Mutations in a helical minibinder against FliJ

The surface this binder covers on the flagellar protein FliJ, from Eubacteriales, is formed by two helical stretches, one near each end of the chain, and a short loop leading into the first. Hydrophobic side chains are interspersed there with charged and polar ones. The binder is a 69-residue miniprotein with two helices joined by a loop. Every structure and binding effect described here is computed, and none is measured.

Target sequence: MIRFNYRLQPLLNVKRQMEDMAKNDLAKKIIKLQEEQEKFNDVVNRKENCLDRIEEESARGVSVGRLRQYNDYLYCINQKLQFQQKNVDIASQEVEICRDKLIECVKEKKILETLKDKKMQQYMEDMMRAEEKIVEEIVYSKFIASKEEVSS

Starting binder sequence: SEEEIEELKEEAEELNRKILEFAYELEDSDDPEVEKELGKLADELYKLLNKIEELKAAAKEEEEEEEEQ

Predicted starting complex, target first:
Amino acid sequence: MIRFNYRLQPLLNVKRQMEDMAKNDLAKKIIKLQEEQEKFNDVVNRKENCLDRIEEESARGVSVGRLRQYNDYLYCINQKLQFQQKNVDIASQEVEICRDKLIECVKEKKILETLKDKKMQQYMEDMMRAEEKIVEEIVYSKFIASKEEVSS
Amino acid sequence: SEEEIEELKEEAEELNRKILEFAYELEDSDDPEVEKELGKLADELYKLLNKIEELKAAAKEEEEEEEEQ
């Protein structure tokens, strides 16, 4: 009895390796995006703290010089927010590129898995037909032997 | 280097595209010659992916050595 041998199994193995590599790349990009989002949130928190301090000091009376210092600081914070937003956007785009690549790797693997399933099904059908033919030959041989015994 | 790694990745993408074209052809026809060619291309892609991983590992070791200086 010939065992099933999928001639393209090495290719399927390569596709599984490619899928695993794509998963690892995506995971690295997701971690990077999370890091950039945390940096963005930190700058947002610094802006909120600055605005809270302005509100507190304005209630007690604040000099023009002090207000100018706060406005200069807010300008720098806003510039840093714009810069960090770009970093988040870039990291997010890299995640999407990696996600799309993973999706394509999964589709490519699926094509070969489907082809393997078809070959397996053909193999199983061929084995069943070969077995049926052997049984037919055995039954016929016993029938012929049976006729010869009665004749004699 | 990152440039060499990127060039090899592009080469792997091209080889992968060719492999898929042959795989689609096998779904429509059960041509033994296409199957044989596909096996050769699979071996090539496997070697290429392993080379890319080796270069990534070497680049990581170089980066770690520079940080220690």

Each mutant is made from the best design so far, called the parent, and compared with it. Mutations are always in the binder.

Mutant 1. Y24F removes the hydroxyl from a tyrosine in the first helix that rests against the target's I111. On the prediction, I'd call Y24F neutral for binding. The phenylalanine ring still meets I111, so the hydroxyl appears dispensable beside this hydrophobic partner. The starting design remains the parent.

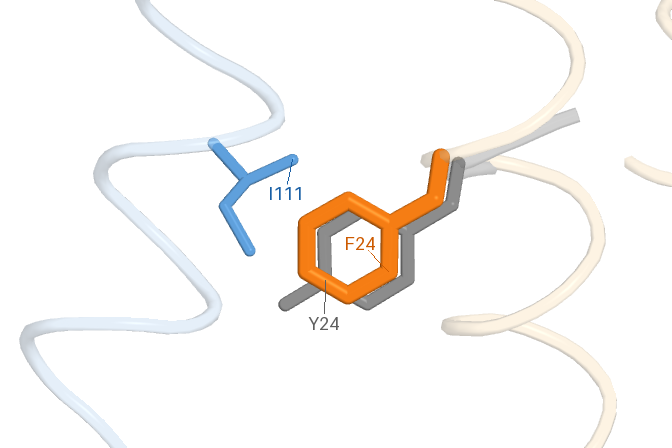
Y24F beside the target's I111, with the old side chain gray, the new one orange and target residues blue. Here and below, any dashes link polar atoms that lie close in one sampled model; the text counts only contacts that most of the models share.

Mutant 2. Y24V replaces the same ring, which lies on the target's I111, with a short branched side chain. The computation suggests this may leave the binder about as potent as the parent. Valine has no lasting contact with the target, which implies that touching I111 from here is worth little. The mutation is not kept.

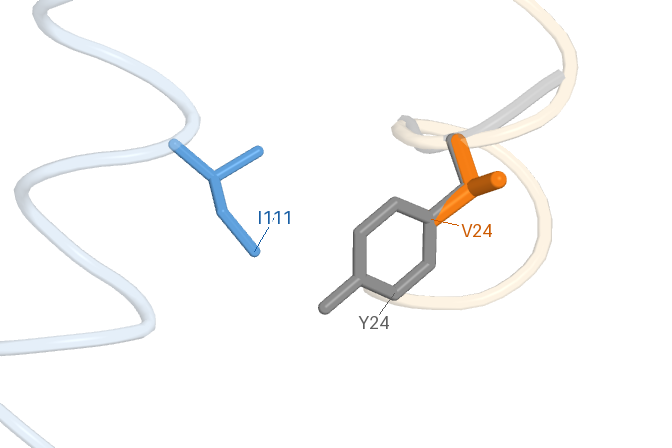
Y24V and the target's I111.

Mutant 3. Y46F takes the hydroxyl off a tyrosine in the second helix that leans on the target's V14. Applied to this binder, it yields predicted binding equivalent to the parent's. F46 touches both V14 and Q17 of the target, and the binder's D30 gains a salt bridge to the target's R7. Neither addition seems to matter much, and the parent stands.

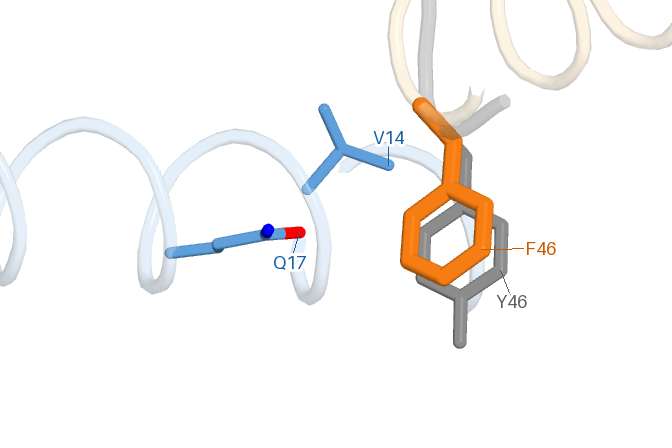
Y46F with the target's V14 and Q17.

Mutant 4. Y24G strips away the whole side chain that meets the target's I111. The modelled binding of this variant is on par with the parent's. Glycine loses the contact and generally makes helices less stable, yet no cost shows. With ring, branch and no side chain all tolerated, position 24 looks peripheral. Tyrosine stays.

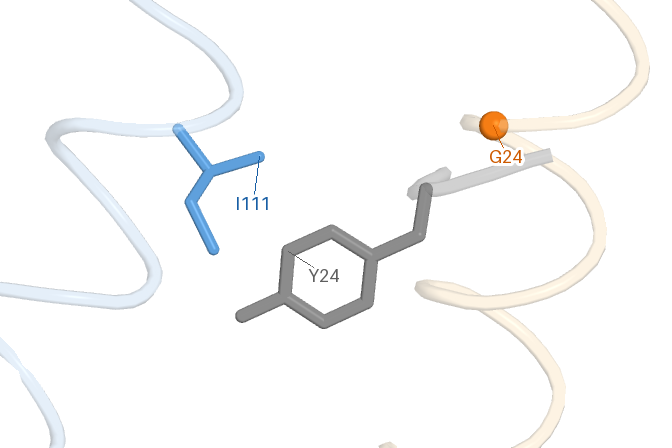
Y24G and the target's I111.

Mutant 5. D30A removes a carboxylate in the binder's loop that forms a salt bridge with the target's K119. It probably makes no difference to predicted binding. Alanine makes no persistent contact, while the binder's E27 pairs with the target's K118. One charge pair may be standing in for another, or neither may contribute much. D30A is not carried forward.

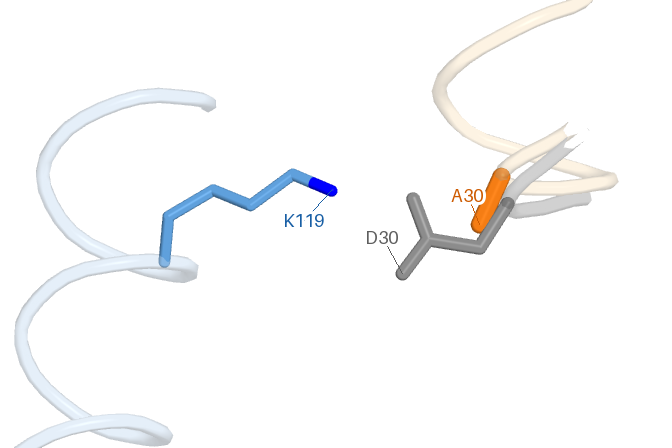
D30A and the target's K119.

Mutant 6. Y24F, E35D, L45V and N50Q are made together. In the parent, Y24 meets the target's I111, while along the second helix E35 lies against the target's R7 in a salt bridge, L45 rests on its V14 and N50 grazes its Q17. I'd call this combination a predicted loser for binding. No reliable pose emerges, so new contacts cannot be read. Y24F alone is harmless, and shortening E35 or L45 could pull them away from their partners, but no single mutation can be blamed. The set is dropped.

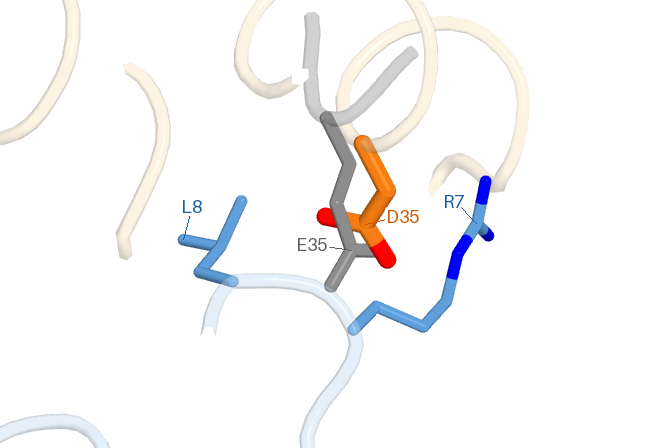
E35D with the target's R7 and L8, the variant laid onto the parent's pose.

Mutant 7. L20M changes a leucine in the first helix that sits against the target's E108. According to the model, it may render the binder far more potent than the parent. M20 keeps that contact and also reaches the target's I111, and the binder's E35 adds a salt bridge to the target's K119. The likely reason is that methionine, longer and unbranched, can follow a surface that leucine fits less well. This mutant becomes the parent.

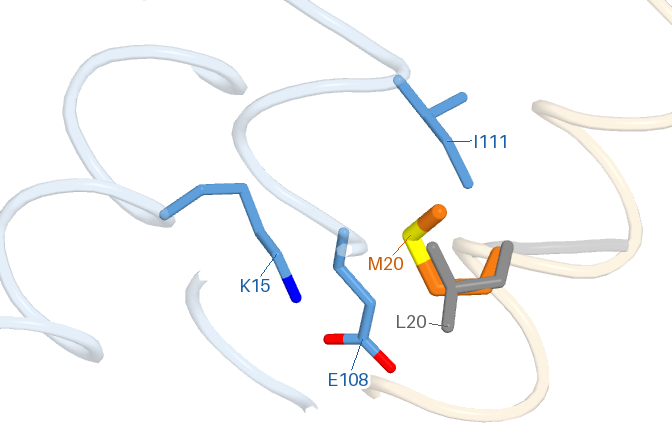
L20M among the target's K15, E108 and I111.

Mutant 8. S1G alters the binder's first residue, which has no regular contact with the target. It yields a binder predicted to match the parent. Glycine stays clear of the target too, so the change presumably never reaches the interface. It is not kept.

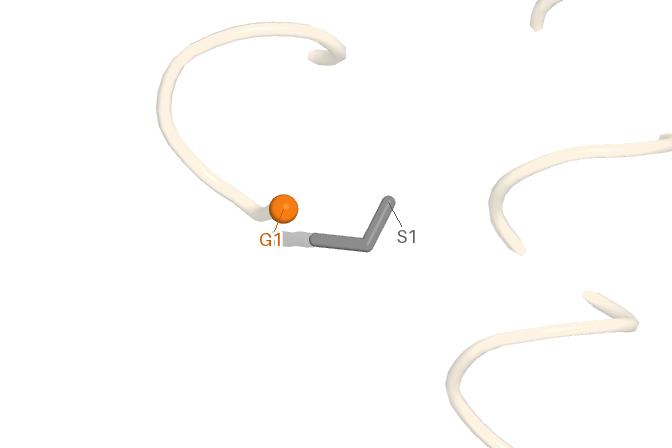
S1G, with no target residue near enough to draw.

Mutant 9. K56H replaces a lysine in the second helix that only brushes the target's D25. Computed binding for this variant is level with the parent's. Histidine, shorter and mostly uncharged, does not engage the target, and so marginal a contact apparently leaves little to lose. Lysine stays.

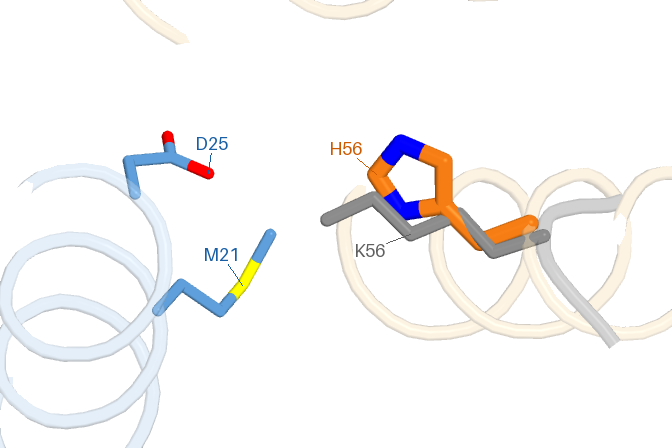
K56H near the target's M21 and D25.

Mutant 10. N16K replaces an asparagine in the first helix that hydrogen bonds to the target's K15 and E108 and lies against its M18. The prediction is that it probably impairs binding, and severely. The pose shifts, and K16 touches the target's L11 in place of those partners. The binder's I19, M20 and D30 pick up the target's L8, L112 and K118, respectively, while its E27, D30 and L38 let go of L115, K119 and L11. Asparagine's compact amide can both donate and accept hydrogen bonds, which suits a spot between opposite charges. Lysine only donates, is longer and would bring a positive charge toward K15, any of which could dislodge the binder. The parent is unchanged.

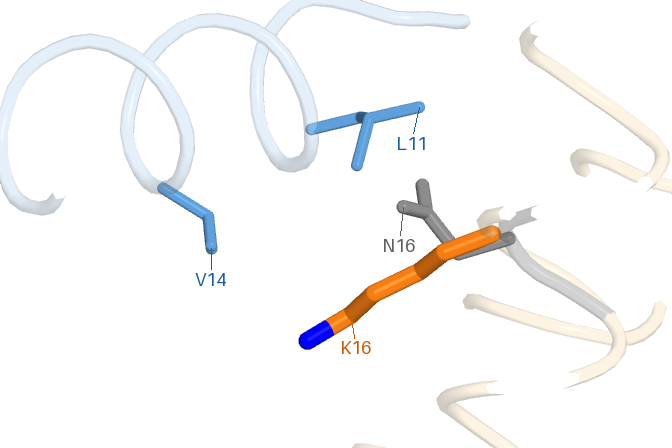
N16K with the target's L11 and V14, the old binder laid onto the new pose.

Mutant 11. E35Q neutralizes the glutamate in the second helix that forms salt bridges with the target's R7 and K119. From the computation, I'd call E35Q a loser for binding. Q35 still lies against R7, but the bridges are gone. The binder's M20 gains the target's K15, and its L38 loses the target's L11. Because glutamine is nearly the same shape as glutamate, the missing negative charge is the likely cause. Glutamate stays.

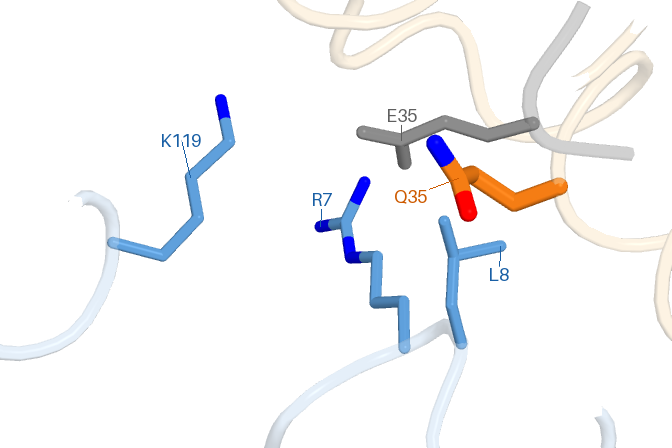
E35Q with the target's R7, L8 and K119.

Mutant 12. L49V shortens a leucine in the second helix that nestles among the target's Q17, M18 and M21. It may leave the binder's predicted potency equal to the parent's. Valine reaches the same partners, and the binder's L45 now touches M18 as well, so the patch seems to accommodate a smaller side chain. The mutation is not kept.

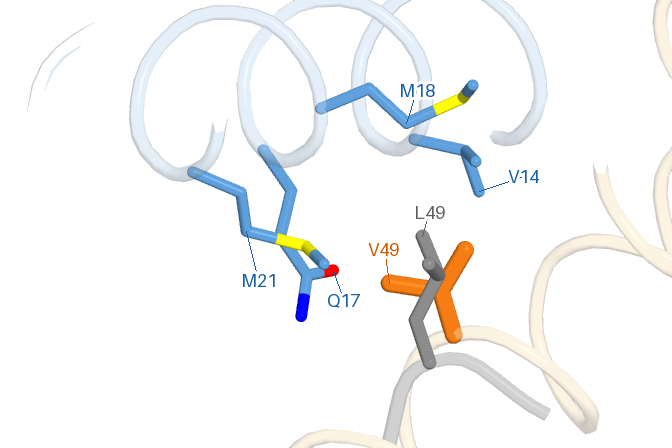
L49V among the target's V14, Q17, M18 and M21.

Mutant 13. Y46Q exchanges the aromatic ring on the target's V14 for a flexible amide. Applied to this binder, it yields a tighter predicted binder of the target. Q46 also rests on V14, so the contacts do not explain the gain. Since phenylalanine was neutral here, a slimmer polar side chain may simply suit the neighborhood of the target's Q17 better than either ring. This mutant becomes the parent, carrying L20M and Y46Q.

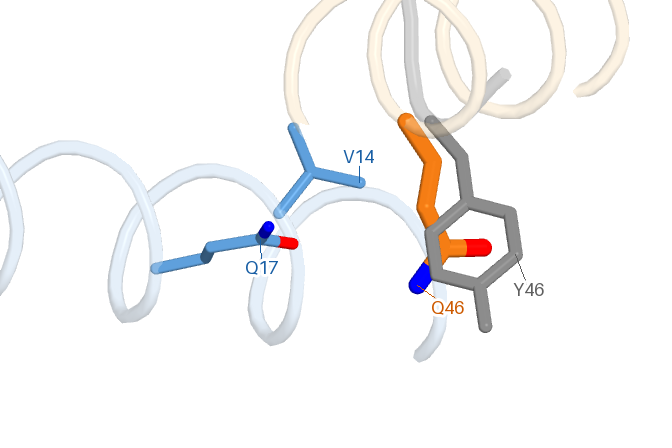
Y46Q with the target's V14 and Q17.

Mutant 14. L49V is now made in the new parent, where the leucine still touches the target's Q17, M18 and M21. This variant's modelled binding is again on par with its parent's. V49 keeps Q17 and M18 but trades M21 for V14. The binder's L45 gains M18, its E53 touches and hydrogen bonds to Q17, and its E35 loses the bridge to the target's K119. That last loss hints that R7 is the more important target partner for E35. Leucine stays.

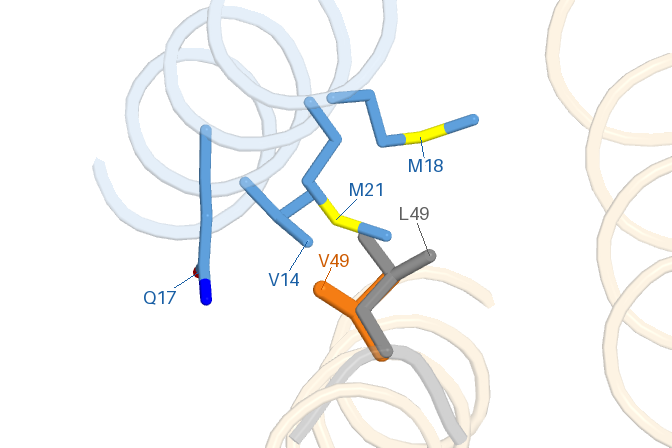
L49V in the Y46Q background, with the target's V14, Q17, M18 and M21.

Mutant 15. K36D reverses the charge of a residue in the second helix that has no persistent target contact. It probably makes no difference to computed binding. D36 does form a salt bridge with the target's R7, but the binder's E35 already serves that arginine, and another acid may have little to add. K36D is not carried forward.

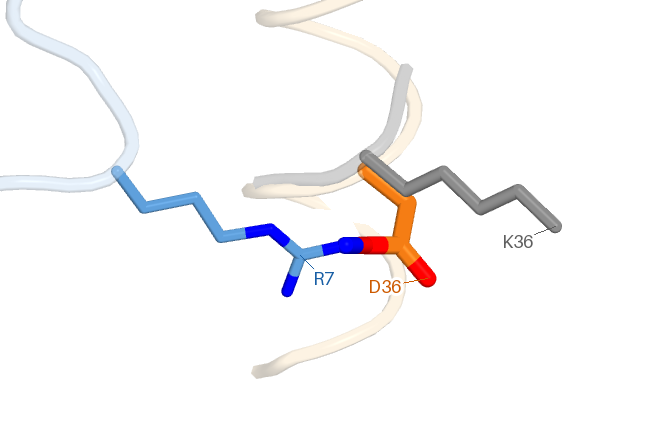
K36D and the target's R7.

Mutant 16. E27D, A42G, L49S and E53Q come together. In the first helix, E27 lies on the target's L115. In the second, A42 meets the target's L11, L49 its Q17, M18 and M21, and E53 its M21. I'd call the set neutral for predicted binding. D27 keeps L115 and adds a salt bridge and a backbone hydrogen bond to the target's K118. G42 and S49 only skim L11 and Q17, respectively, and Q53 disengages. Elsewhere the binder's G39 makes a backbone hydrogen bond, and its D43 a salt bridge, to the target's R7. The binder's N16 loses M18, and its D30 and K56 lose their bridges to the target's K119 and D25. New polar contacts may offset the lost packing, though the effects cannot be separated. The parent stands.

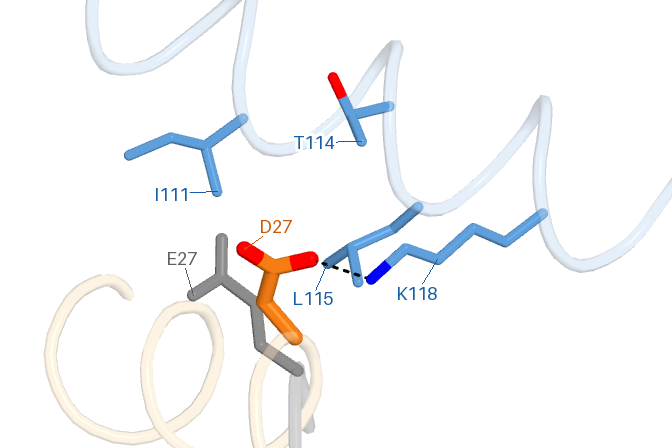
E27D with the target's I111, T114, L115 and K118.

Mutant 17. L26F, E27I, A42I and E44K come together. In the first helix, L26 grazes the target's L8 and L115, and E27 lies on L115. In the second, A42 meets the target's L11, and E44 has no regular partner. By the prediction, the set may render the binder more potent than the parent. F26 now rests on the target's R7 and L8, I27 on its L8 and L115, and I42 on its P10 and L11, while K44 stays off the interface. The binder's M20 trades the target's I111 for K15, and its D30 and E35 lose their bridges to the target's K119. Fuller hydrophobic cover around L8 and L11 is a plausible explanation, but no mutation is tested alone. All four enter the new parent.

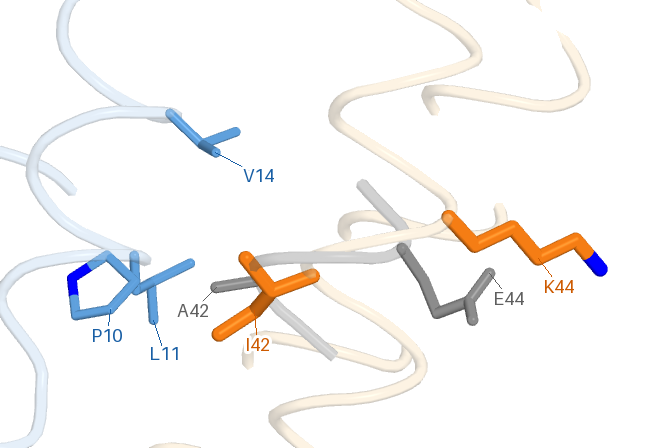
A42I and E44K, with the target's P10, L11 and V14.

Mutant 18. E13S removes a glutamate in the first helix that forms a salt bridge with the target's K101. It yields a binder computed to be equivalent to the parent. Serine makes no lasting contact, so this bridge appears expendable, perhaps because water competes for both charges. The mutation is not kept.

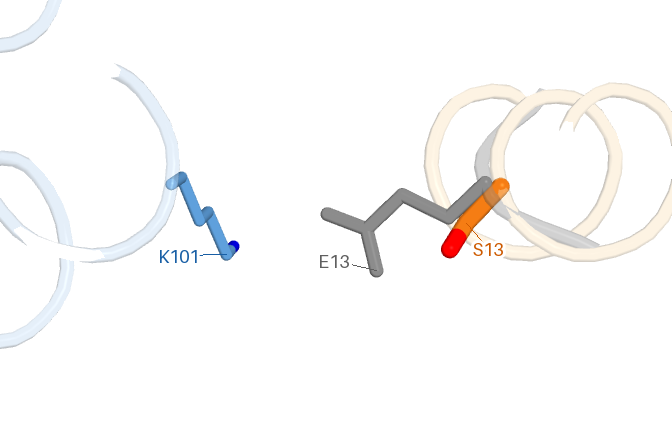
E13S and the target's K101.

Mutant 19. K9V, E13Q, E35R and E53I come together. In the first helix, K9 and E13 form salt bridges with the target's D25 and K101, respectively. In the second, E35 pairs with the target's R7, and E53 lies on its M21. This variant's predicted binding is weaker than the parent's. V9 disengages, Q13 only brushes K101, I53 keeps M21, and R35 puts a positive charge beside R7. The binder's F26 comes off the target's R7 and L8, although its D28 and D30 gain bridges to the target's K119 and R7. Repulsion at position 35 is the leading suspect, given the results for E35Q and E13S, but it is not isolated. The set is dropped.

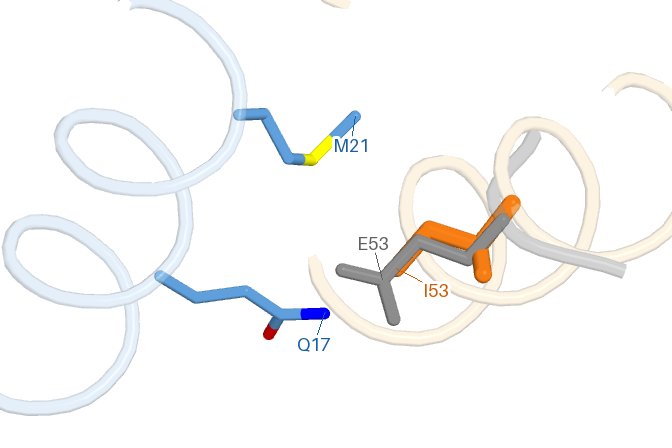
E53I with the target's Q17 and M21.

The best design overall is mutant 17, which carries L20M, L26F, E27I, A42I, E44K and Y46Q. It is predicted to bind far better than the starting design, and its modelled interface is confident.

Final binder sequence: SEEEIEELKEEAEELNRKIMEFAYEFIDSDDPEVEKELGKLIDKLQKLLNKIEELKAAAKEEEEEEEEQ

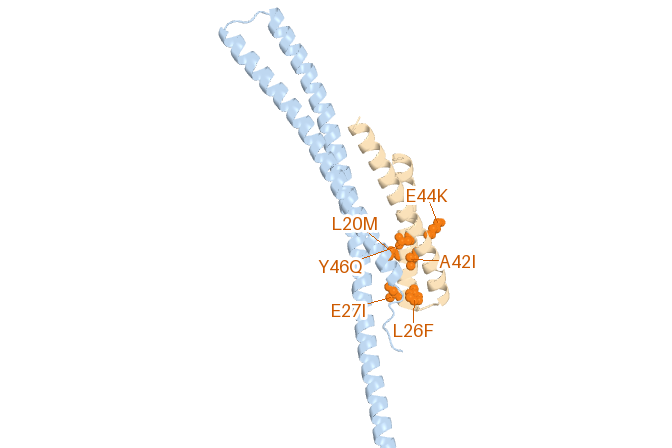
The whole final complex, with the target pale blue, the binder pale orange and the side chains that differ from the start as orange spheres.

Against this target, the predictions favor a compact amide at binder position 16, hydrogen bonded to the target's K15 and E108, with a flexible methionine nearby at 20. That methionine gives the largest predicted gain and ends up against the same target residues. They favor glutamate at 35, facing the target's R7, and glutamine over an aromatic ring at 46, where in the final model it rests on the target's V14 and hydrogen bonds to Q17. As a group, bulky hydrophobic side chains at 26, 27 and 42 are favored over the target's L8, P10, L11 and L115.

Binder positions 13, 24, 30, 49 and 56 tolerate the substitutions tried, and an extra acid at 36 brings no predicted gain, so a contact in a model is not necessarily worth much. The changes the predictions disfavor are lysine at 16 and loss of the negative charge at 35, and probably also a positive charge there, directly beside the target's R7.